The target is UPF0122 protein GXY10_01410, from Bacillota.

Target sequence: MNKLDKLEISLLNDYYGSLLTVYQADLIRLYYDDDLSLSEIADIKNITRQAALDVINRGTLKLKEFESKLHLAVKSQSIRKEIQVLMASCDIETSKKLENILRIVDEL

Starting binder, a 77-residue minibinder: SKARELYKEAIELLKEDGFDLSKEQEKALFRIFRLAKKYLKEDEVKEFMKEQAKLVKSVNYSIAIRIFKIELLEAQQ

In silico complex, binder last:
């Protein structure tokens, strides 16, 4: 798995991790954000390497399923890009309103 | 490690520039630093970290990390 694939899964966990169990989201964070090996995660959680892998794989498949149905990550990123384009060409008062909207989008 | 030592140096320089960071903001910057080391050229990392210290003060750190991940993905396209 390359660096970009890991980054994409890390981002999906930011959008959809609250829809997983806390345990699944935590193991995904340790593996994809914190770059711990499966053996390191297994030691920390006092489980087998295979158990850690099973949890991470099942959670990752759910993250991908959520995105395939809801498209929250891609839509949020598209809206963010359009807001930034508008902010580059508008007056300061309009830009401040767009910043408020951008904050809402970044919090999704 | 060298990465952790570089991170400490960057944080100390930011404090000298008048950035006063909470422990949570430092944790966020450390996570951002690890991402920056993975994806940015070595000579770009220090300047980038200065910009991220400003962002972390203006948004919560979970959002700052998400924004950086989005920007990294966009830069690779």
């Amino acid at each position: 798995m390359n660096k970009l694939d890991k980054l994409e899964i890390s981002l999906l966990n930011d959008y959809y991790g609250s829809l997983l169990t806390v345990y699944q989201a935590d193991l995904i964070r340790l593996y994809y954000d914190d770059d711990l090996s499966l053996s390191e995660i297994a030691d920390i959680k006092n489980i087998t390497r295979q158990a850690a892998l099973d949890v991470i794989n099942r959670g990752t498949l759910k993250l991908k399923e959520f995105e395939s149905k809801l498209h929250l990550a891609v839509k949020s990123q598209s809206i963010r890009k359009e807001i930034q384009v508008l902010m580059a060409s508008c007056d300061i008062e309009t830009s401040k309103k767009l910043e408020n909207i951008l904050r809402i989008v970044d919090e999704l | 490690s060298k990465a952790r030592e570089l991170y400490k140096e960057a944080i100390e320089l930011l404090k000298e520039d008048g950035f006063d960071l909470s422990k949570e903001q430092e944790k966020a910057l450390f996570r951002i630093f690890r991402l920056a080391k993975k994806y940015l050229k070595e000579d770009e990392v220090k300047e980038f970290m200065k910009e991220q210290a400003k962002l972390v003060k203006s948004v919560n750190y979970s959002i700052a990390i998400r924004i950086f991940k989005i920007e990294l993905l966009e830069a690779q396209q």

Every structure here is a computed model, and every change in binding is a prediction, not a measurement.

The thing to know about changing arginine 31 to methionine and tyrosine 39 to phenylalanine is that the pair is predicted to leave the interaction with the target about where it was. Both residues sit on the binder's second helix. Arg31 forms a salt bridge with the target's Asp33, while Met31 only grazes Asp34. Tyr39 rests on the target's Lys3 and Leu7 and hydrogen-bonds to the backbone of Lys3; Phe39 keeps just the Lys3 contact. Losing a charge pair and a hydrogen bond at so little predicted cost suggests that neither is decisive here. The parent stays as it was.

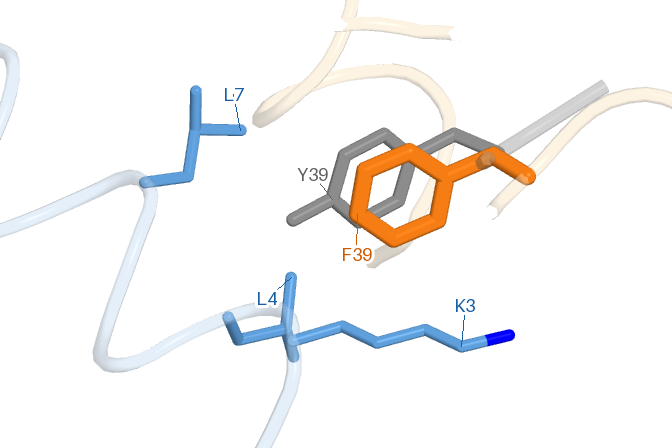
Tyrosine 39 to phenylalanine in the first mutant, with the old side chain in gray, the new one in orange and target residues Lys3, Leu4 and Leu7 in blue. Dashes in these pictures mark polar contacts in a single prediction; a bond that most other predictions lack is treated as absent in the text.

Against the target, the mutant with tyrosine 39 to phenylalanine alone is predicted to perform on par with the parent. Phe39 again gives up the hydrogen bond to the backbone of Lys3, but it lies against Lys3 and Leu4 of the target. Elsewhere, the binder's Arg31 now pairs with Asp34. The ring probably matters more than the hydroxyl, since the aromatic contact survives without it. The parent is kept.

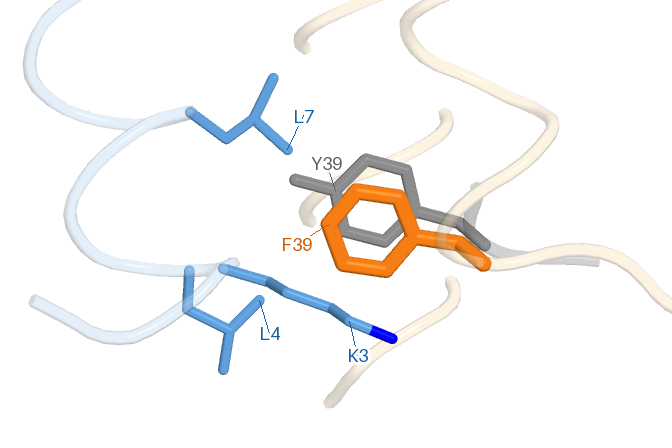
Tyrosine 39 to phenylalanine as a single change, beside target residues Lys3, Leu4 and Leu7.

With tyrosine 39 to glutamate and isoleucine 63 to histidine, the binder likely ranks below the parent. Tyr39 covers Lys3 and Leu7 of the target, and Ile63, on the binder's fourth helix, lies against Asp106 and Glu107. The model cannot place the mutant with confidence, so there are no new contacts to read. One plausible factor is that both changes swap a largely greasy side chain for a more polar one, though the two can't be separated. The parent carries on.

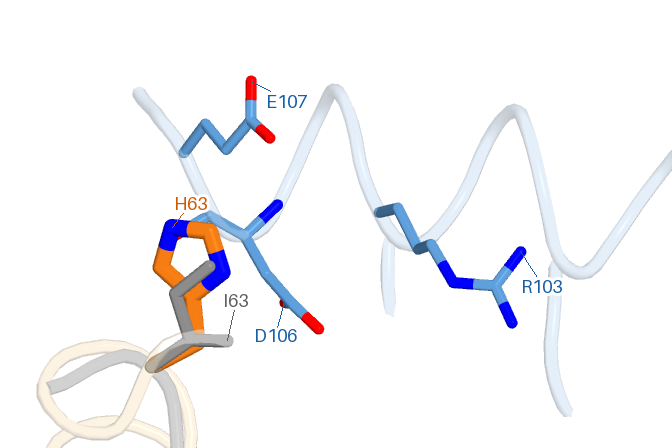
Isoleucine 63 to histidine, with target residues Arg103, Asp106 and Glu107.

Under lysine 69 to glutamine, the predicted affinity of this binder moves downward. Lys69 is on the fourth helix, in the middle of the interface. It forms salt bridges with the target's Asp14 and Asp33, hydrogen-bonds to Ser10, and rests on Leu7, Ser10 and Leu11. The model finds no trustworthy placement for the glutamine version. This is a lone change, so the loss belongs to it, and the likely reason is charge: glutamine is polar but neutral, and cannot form a salt bridge with either aspartate. The parent remains.

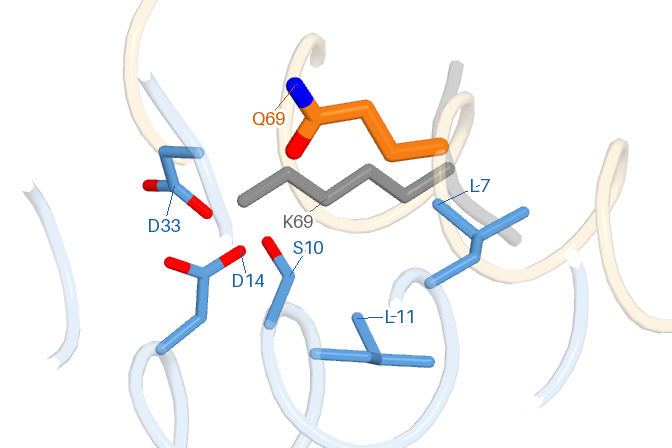
Lysine 69 to glutamine, with the mutant laid onto the parent's pose, near target residues Leu7, Ser10, Leu11, Asp14 and Asp33.

Consider aspartate 17 to glutamate with arginine 66 to lysine, which is predicted to improve binding. Residue 17 is on the first helix and has no steady contact with the target before or after. Arg66, on the fourth helix, hydrogen-bonds to the backbone of Asp14, Asp106 and Leu108 and lies against Asp14 and Tyr15. Lys66 keeps the backbone bonds to Asp106 and Leu108, drops the one to Asp14, and adds contact with Leu11. Lysine retains the positive charge, which should suit the acidic surroundings, but the contacts don't show why it would beat arginine. This mutant becomes the parent.

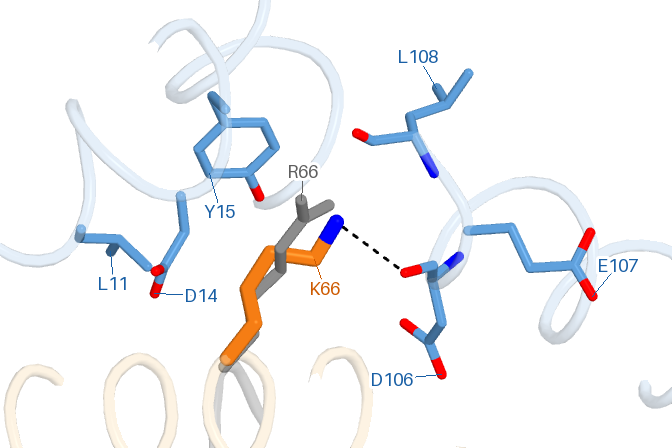
Arginine 66 to lysine, with target residues Leu11, Asp14, Tyr15, Asp106, Glu107 and Leu108.

The thing to know about changing lysine 38 to arginine, tyrosine 61 to proline and isoleucine 67 to valine is that the set is predicted to strengthen the interaction with the target. Lys38, on the second helix, has a salt bridge with the target's Asp35 and a hydrogen bond from its own backbone to Lys3. Arg38 instead uses its side chain to hydrogen-bond to the backbone of Tyr32. Residue 61, on the fourth helix, has no steady target contact either way, and Val67 covers Asp106 much as Ile67 did. Arginine's extra capacity for hydrogen bonding may help, but credit is shared among the three. All three carry forward.

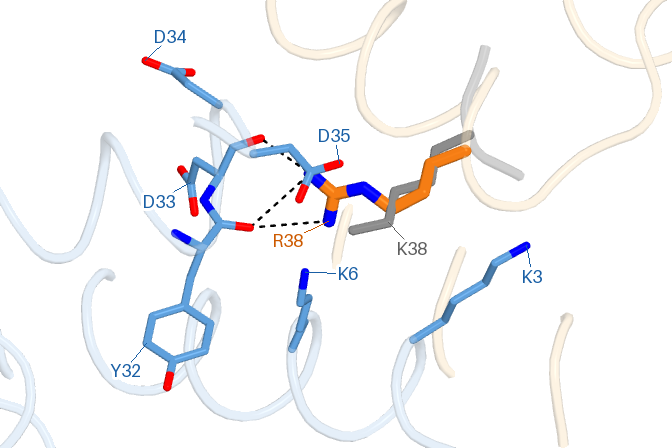
Lysine 38 to arginine, with target residues Lys3, Lys6, Tyr32, Asp33, Asp34 and Asp35.

Against the target, the mutant with arginine 34 to glutamate and lysine 66 to phenylalanine is predicted to perform far worse than the parent. Arg34, on the second helix, lies against the target's Asp34 and hydrogen-bonds to its backbone. Lys66 bonds to the backbone of Asp106 and Leu108. The model has no reliable pose for the mutant. Both changes remove a positive charge from an acidic neighborhood, and Glu34 adds a negative one, so repulsion is a reasonable suspect. The parent is unchanged.

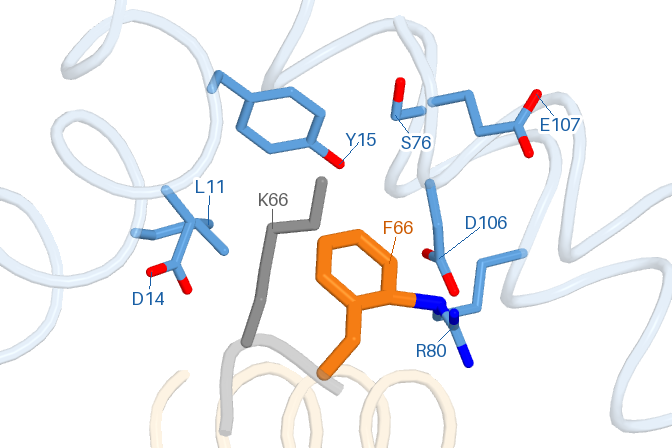
Lysine 66 to phenylalanine, with target residues Leu11, Asp14, Tyr15, Ser76, Arg80, Asp106 and Glu107.

With phenylalanine 33 to valine and arginine 34 to lysine, the binder likely ranks alongside the parent. Residue 33, on the second helix, has no steady target contact in either version. Lys34 only brushes the target's Asp34 and loses the hydrogen bond to its backbone, while the binder's Arg31 gains a salt bridge with that same aspartate. Keeping a positive charge at 34 may be enough to hold the predicted ranking. The parent stays in place.

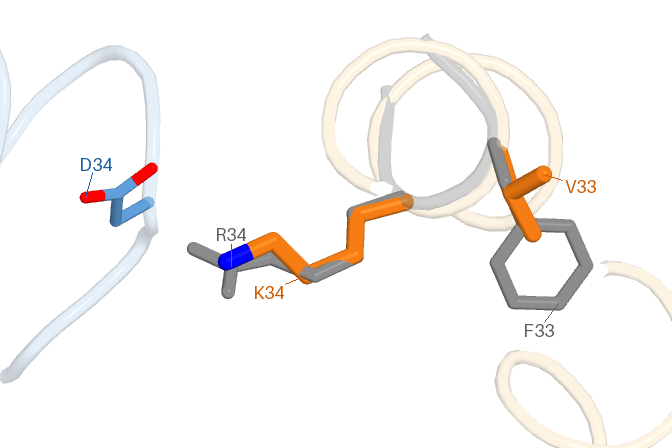
Arginine 34 to lysine and phenylalanine 33 to valine, with target residue Asp34.

Under leucine 35 to phenylalanine and valine 59 to histidine, the predicted affinity of this binder moves upward. Leu35, on the second helix, touches only the target's Asp33; Phe35 also reaches Leu7 and Ser10. Residue 59 sits in a loop, where valine has no steady contact and histidine merely skims Arg103. Next door, the backbone of the binder's Ser58 gains a hydrogen bond to Arg103. The larger aromatic ring plausibly helps by covering more of the target, though the histidine may contribute too. Both changes enter the parent.

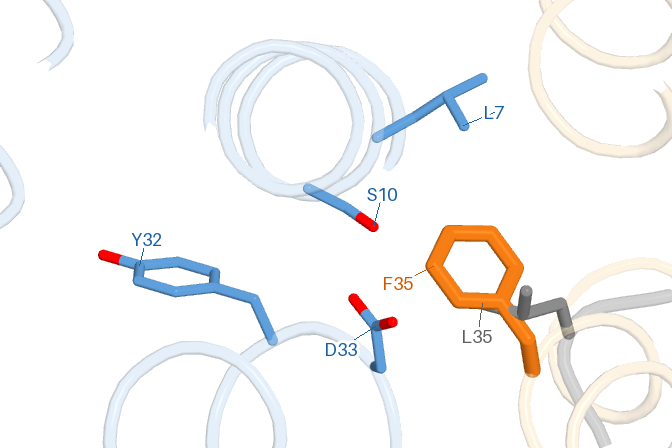
Leucine 35 to phenylalanine, with target residues Leu7, Ser10, Tyr32 and Asp33.

Consider lysine 66 to arginine with leucine 72 to arginine, which is predicted to worsen binding. Arg66 keeps lysine's contacts and regains the hydrogen bond to the backbone of the target's Asp14. Residue 72, also on the fourth helix, lies against Leu7 as either leucine or arginine. On paper little is lost except Phe35's contact with Ser10, so the contacts don't explain the drop. A charged side chain may simply be a poorer partner for Leu7 than a greasy one. Neither change is kept.

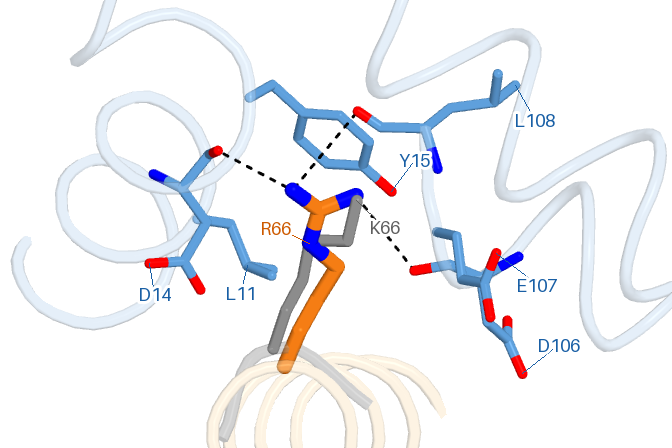
Lysine 66 to arginine, with target residues Leu11, Asp14, Tyr15, Asp106, Glu107 and Leu108.

The thing to know about changing lysine 66 to tyrosine, leucine 73 to glutamine and glutamate 74 to glutamine is that the trio is predicted to weaken the interaction with the target by a large margin. All three are on the fourth helix. Tyr66 touches Leu11, Asp14, Tyr15 and Asp106 and hydrogen-bonds to Tyr15, but loses the bonds to the backbone of Asp106 and Leu108. Gln73 keeps Leu73's contacts with Leu7 and Leu11 and adds a bond to Gln77. Gln74 trades a salt bridge with Arg80 for a hydrogen bond to Gln84. Two charged side chains become neutral, which may matter more than the added contacts. The parent holds.

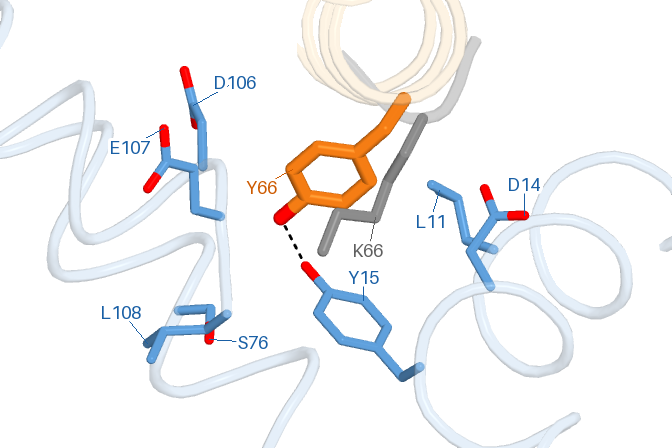
Lysine 66 to tyrosine, with target residues Leu11, Asp14, Tyr15, Ser76, Asp106, Glu107 and Leu108.

Against the target, the mutant with arginine 31 to tyrosine, lysine 66 to arginine and glutamate 74 to aspartate is predicted to perform worse than the parent. Arg31 has a salt bridge with Asp33, despite the target's like-charged Arg29 nearby; Tyr31 replaces it with a hydrogen bond and surface contact. Arg66 loses the bond to the backbone of Asp106. Asp74 pairs with Lys81 instead of Arg80. Losing the charge at 31 may contribute, but methionine there came at little predicted cost in the starting design, so the cause stays open. The parent is retained.

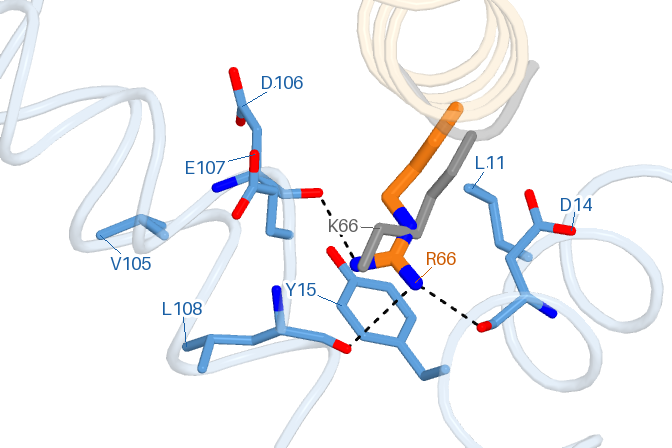
Lysine 66 to arginine, with target residues Leu11, Asp14, Tyr15, Val105, Asp106, Glu107 and Leu108.

With glutamine 52 to glycine, the binder likely ranks above the parent. Residue 52 is on the third helix and has no steady contact with the target in either version. Around the interface, Tyr39 gains contact with Leu7 and a hydrogen bond to its backbone, and Leu73 reaches Glu8, while Phe35 lets go of Ser10. The change stands alone, so the predicted gain is its own, but it acts from a distance and the contacts don't show how. It joins the parent.

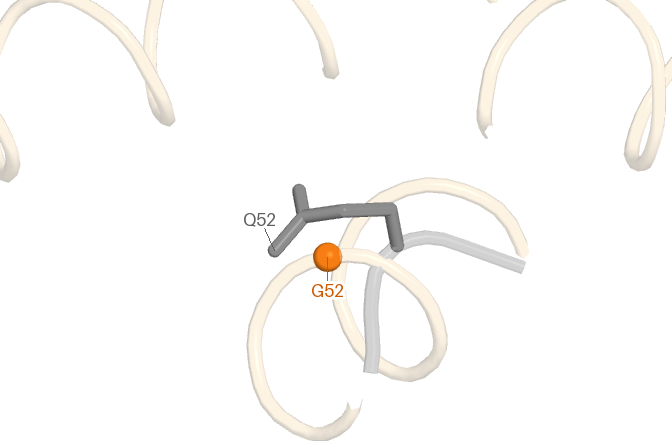
Glutamine 52 to glycine, a site with no target residue close enough to be drawn.

Under alanine 28 to valine and arginine 31 to tryptophan, the predicted affinity of this binder moves sharply downward. Both sites are on the second helix. Ala28 has no steady target contact, and Val28 just grazes Leu72 of the target. Arg31's salt bridge with Asp33 disappears, and Trp31 finds no steady partner. The whole binder also shifts in the model, costing Ser58 its hydrogen bond to Arg103. Tryptophan is bulky and uncharged, a doubtful replacement beside an aspartate. The parent is untouched.

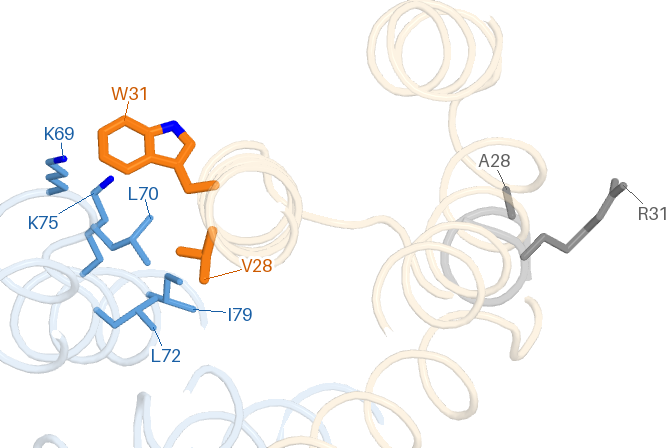
Arginine 31 to tryptophan and alanine 28 to valine, with the old binder laid onto the new pose and target residues Lys69, Leu70, Leu72, Lys75 and Ile79.

Consider arginine 31 to tryptophan with isoleucine 70 to serine, which is predicted to worsen binding greatly. Trp31 again has no steady contact with the target. Ile70, on the fourth helix, rests on Leu11 and Gln77, and Ser70 touches neither. The pose shifts once more, and Arg38 loses its hydrogen bonds to Lys3 and to the backbone of Tyr32. Serine is small and polar, so it likely leaves Leu11 uncovered, but the tryptophan may be just as much to blame. The parent persists.

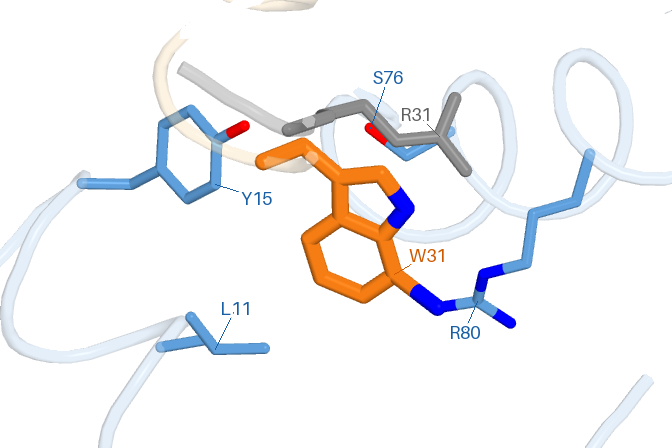
Arginine 31 to tryptophan, with the old binder laid onto the new pose and target residues Leu11, Tyr15, Ser76 and Arg80.

The thing to know about changing serine 58 to aspartate and leucine 72 to tryptophan is that the pair is predicted to weaken the interaction with the target severely. Ser58, on the third helix, uses its backbone to hydrogen-bond to Arg103, and Leu72 covers Leu7. The model offers no dependable pose for the mutant. Tryptophan is much larger than leucine and may not fit in the same space; an aspartate near Arg103 isn't an obvious problem by charge alone. The parent goes on.

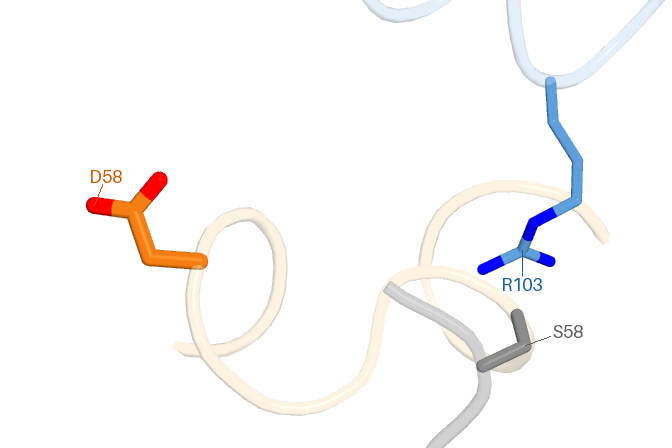
Serine 58 to aspartate, with the mutant laid onto the parent's pose, near target residue Arg103.

Against the target, the mutant with arginine 31 to glutamate, serine 58 to aspartate and leucine 73 to lysine is predicted to perform far worse than the parent. Arg31 pairs with Asp33, Ser58 bonds to Arg103 through its backbone, and Leu73 lies against Leu7, Glu8 and Leu11. No confident arrangement emerges for the mutant. Glu31 would put a negative charge where Asp33 already has one, a likely source of repulsion, but the three effects can't be untangled. The parent is kept.

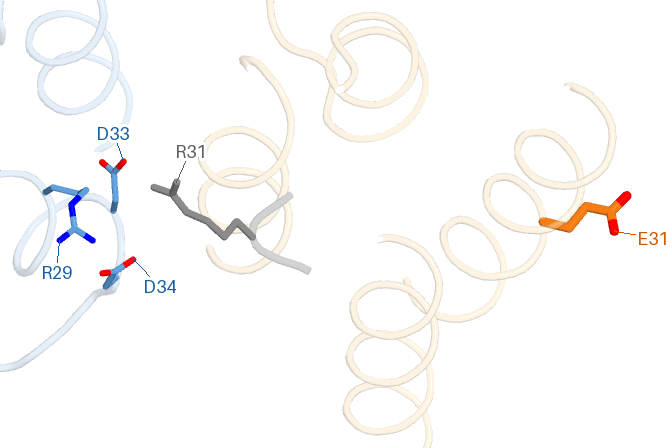
Arginine 31 to glutamate, with the mutant laid onto the parent's pose, near target residues Arg29, Asp33 and Asp34.

With arginine 31 to tyrosine and lysine 69 to histidine, the binder likely ranks far below the parent. Arg31 loses its charge, and so its salt bridge with Asp33. Lys69 bridges Asp14 and Asp33, bonds to Ser10, and rests on Leu7 and Leu11. The model cannot settle on a pose for the mutant. Histidine is shorter than lysine and mostly uncharged at neutral pH, so it probably serves the two aspartates less well, in keeping with the earlier loss from glutamine. The parent stands.

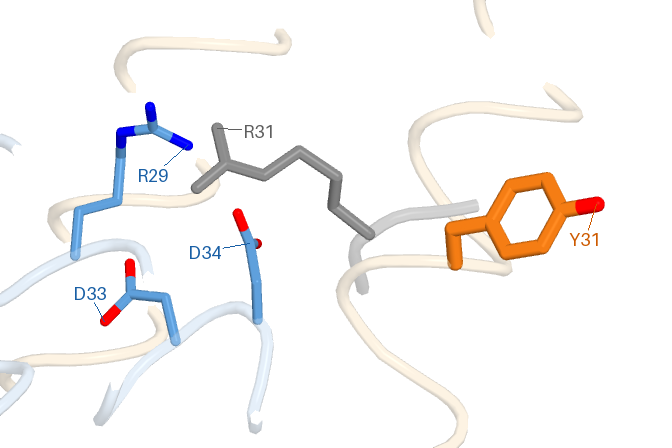
Arginine 31 to tyrosine, with the mutant laid onto the parent's pose, near target residues Arg29, Asp33 and Asp34.

The overall best is therefore the mutant made by glutamine 52 to glycine, which also carries the earlier changes at 17, 35, 38, 59, 61, 66 and 67. It is predicted to bind far better than the starting design.

Final binder: SKARELYKEAIELLKEEGFDLSKEQEKALFRIFRFAKRYLKEDEVKEFMKEGAKLVKSHNPSIAIKVFKIELLEAQQ

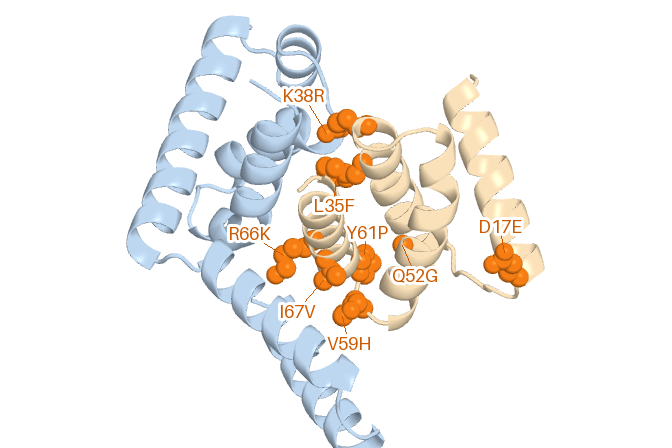
The whole final complex, with the target in pale blue, the binder in pale orange and the side chains that differ from the start shown as orange spheres.

What does this target want from a binder? The predictions favor positive side chains facing its acidic residues. Lysine at 69 has the clearest support: it sits between Asp14 and Asp33, and glutamine alone is enough to lower the ranking. Lysine also looks best at 66, where arginine, phenylalanine and tyrosine all appear in weaker mutants, though always with other changes. At 34, arginine or lysine seems acceptable, and glutamate is best avoided. Arginine at 38 arrives with a gain that it shares.

Position 31 is subtler. Methionine is tolerated in the starting design, but tyrosine, tryptophan and glutamate appear only in losing combinations, so arginine is the safer choice.

Around Leu7 and Leu11, the predictions favor greasy cover: phenylalanine at 35, isoleucine at 70, and leucine at 72 and 73. An aromatic ring suits 39, with or without its hydroxyl. Polar or oversized replacements in this group go with losses, although none was tested alone. Serine 58 is also worth keeping, since both mutants with aspartate there fall far behind. Finally, glycine at 52 is a reminder that a residue away from the interface can still shift the prediction, even when the contacts don't say why.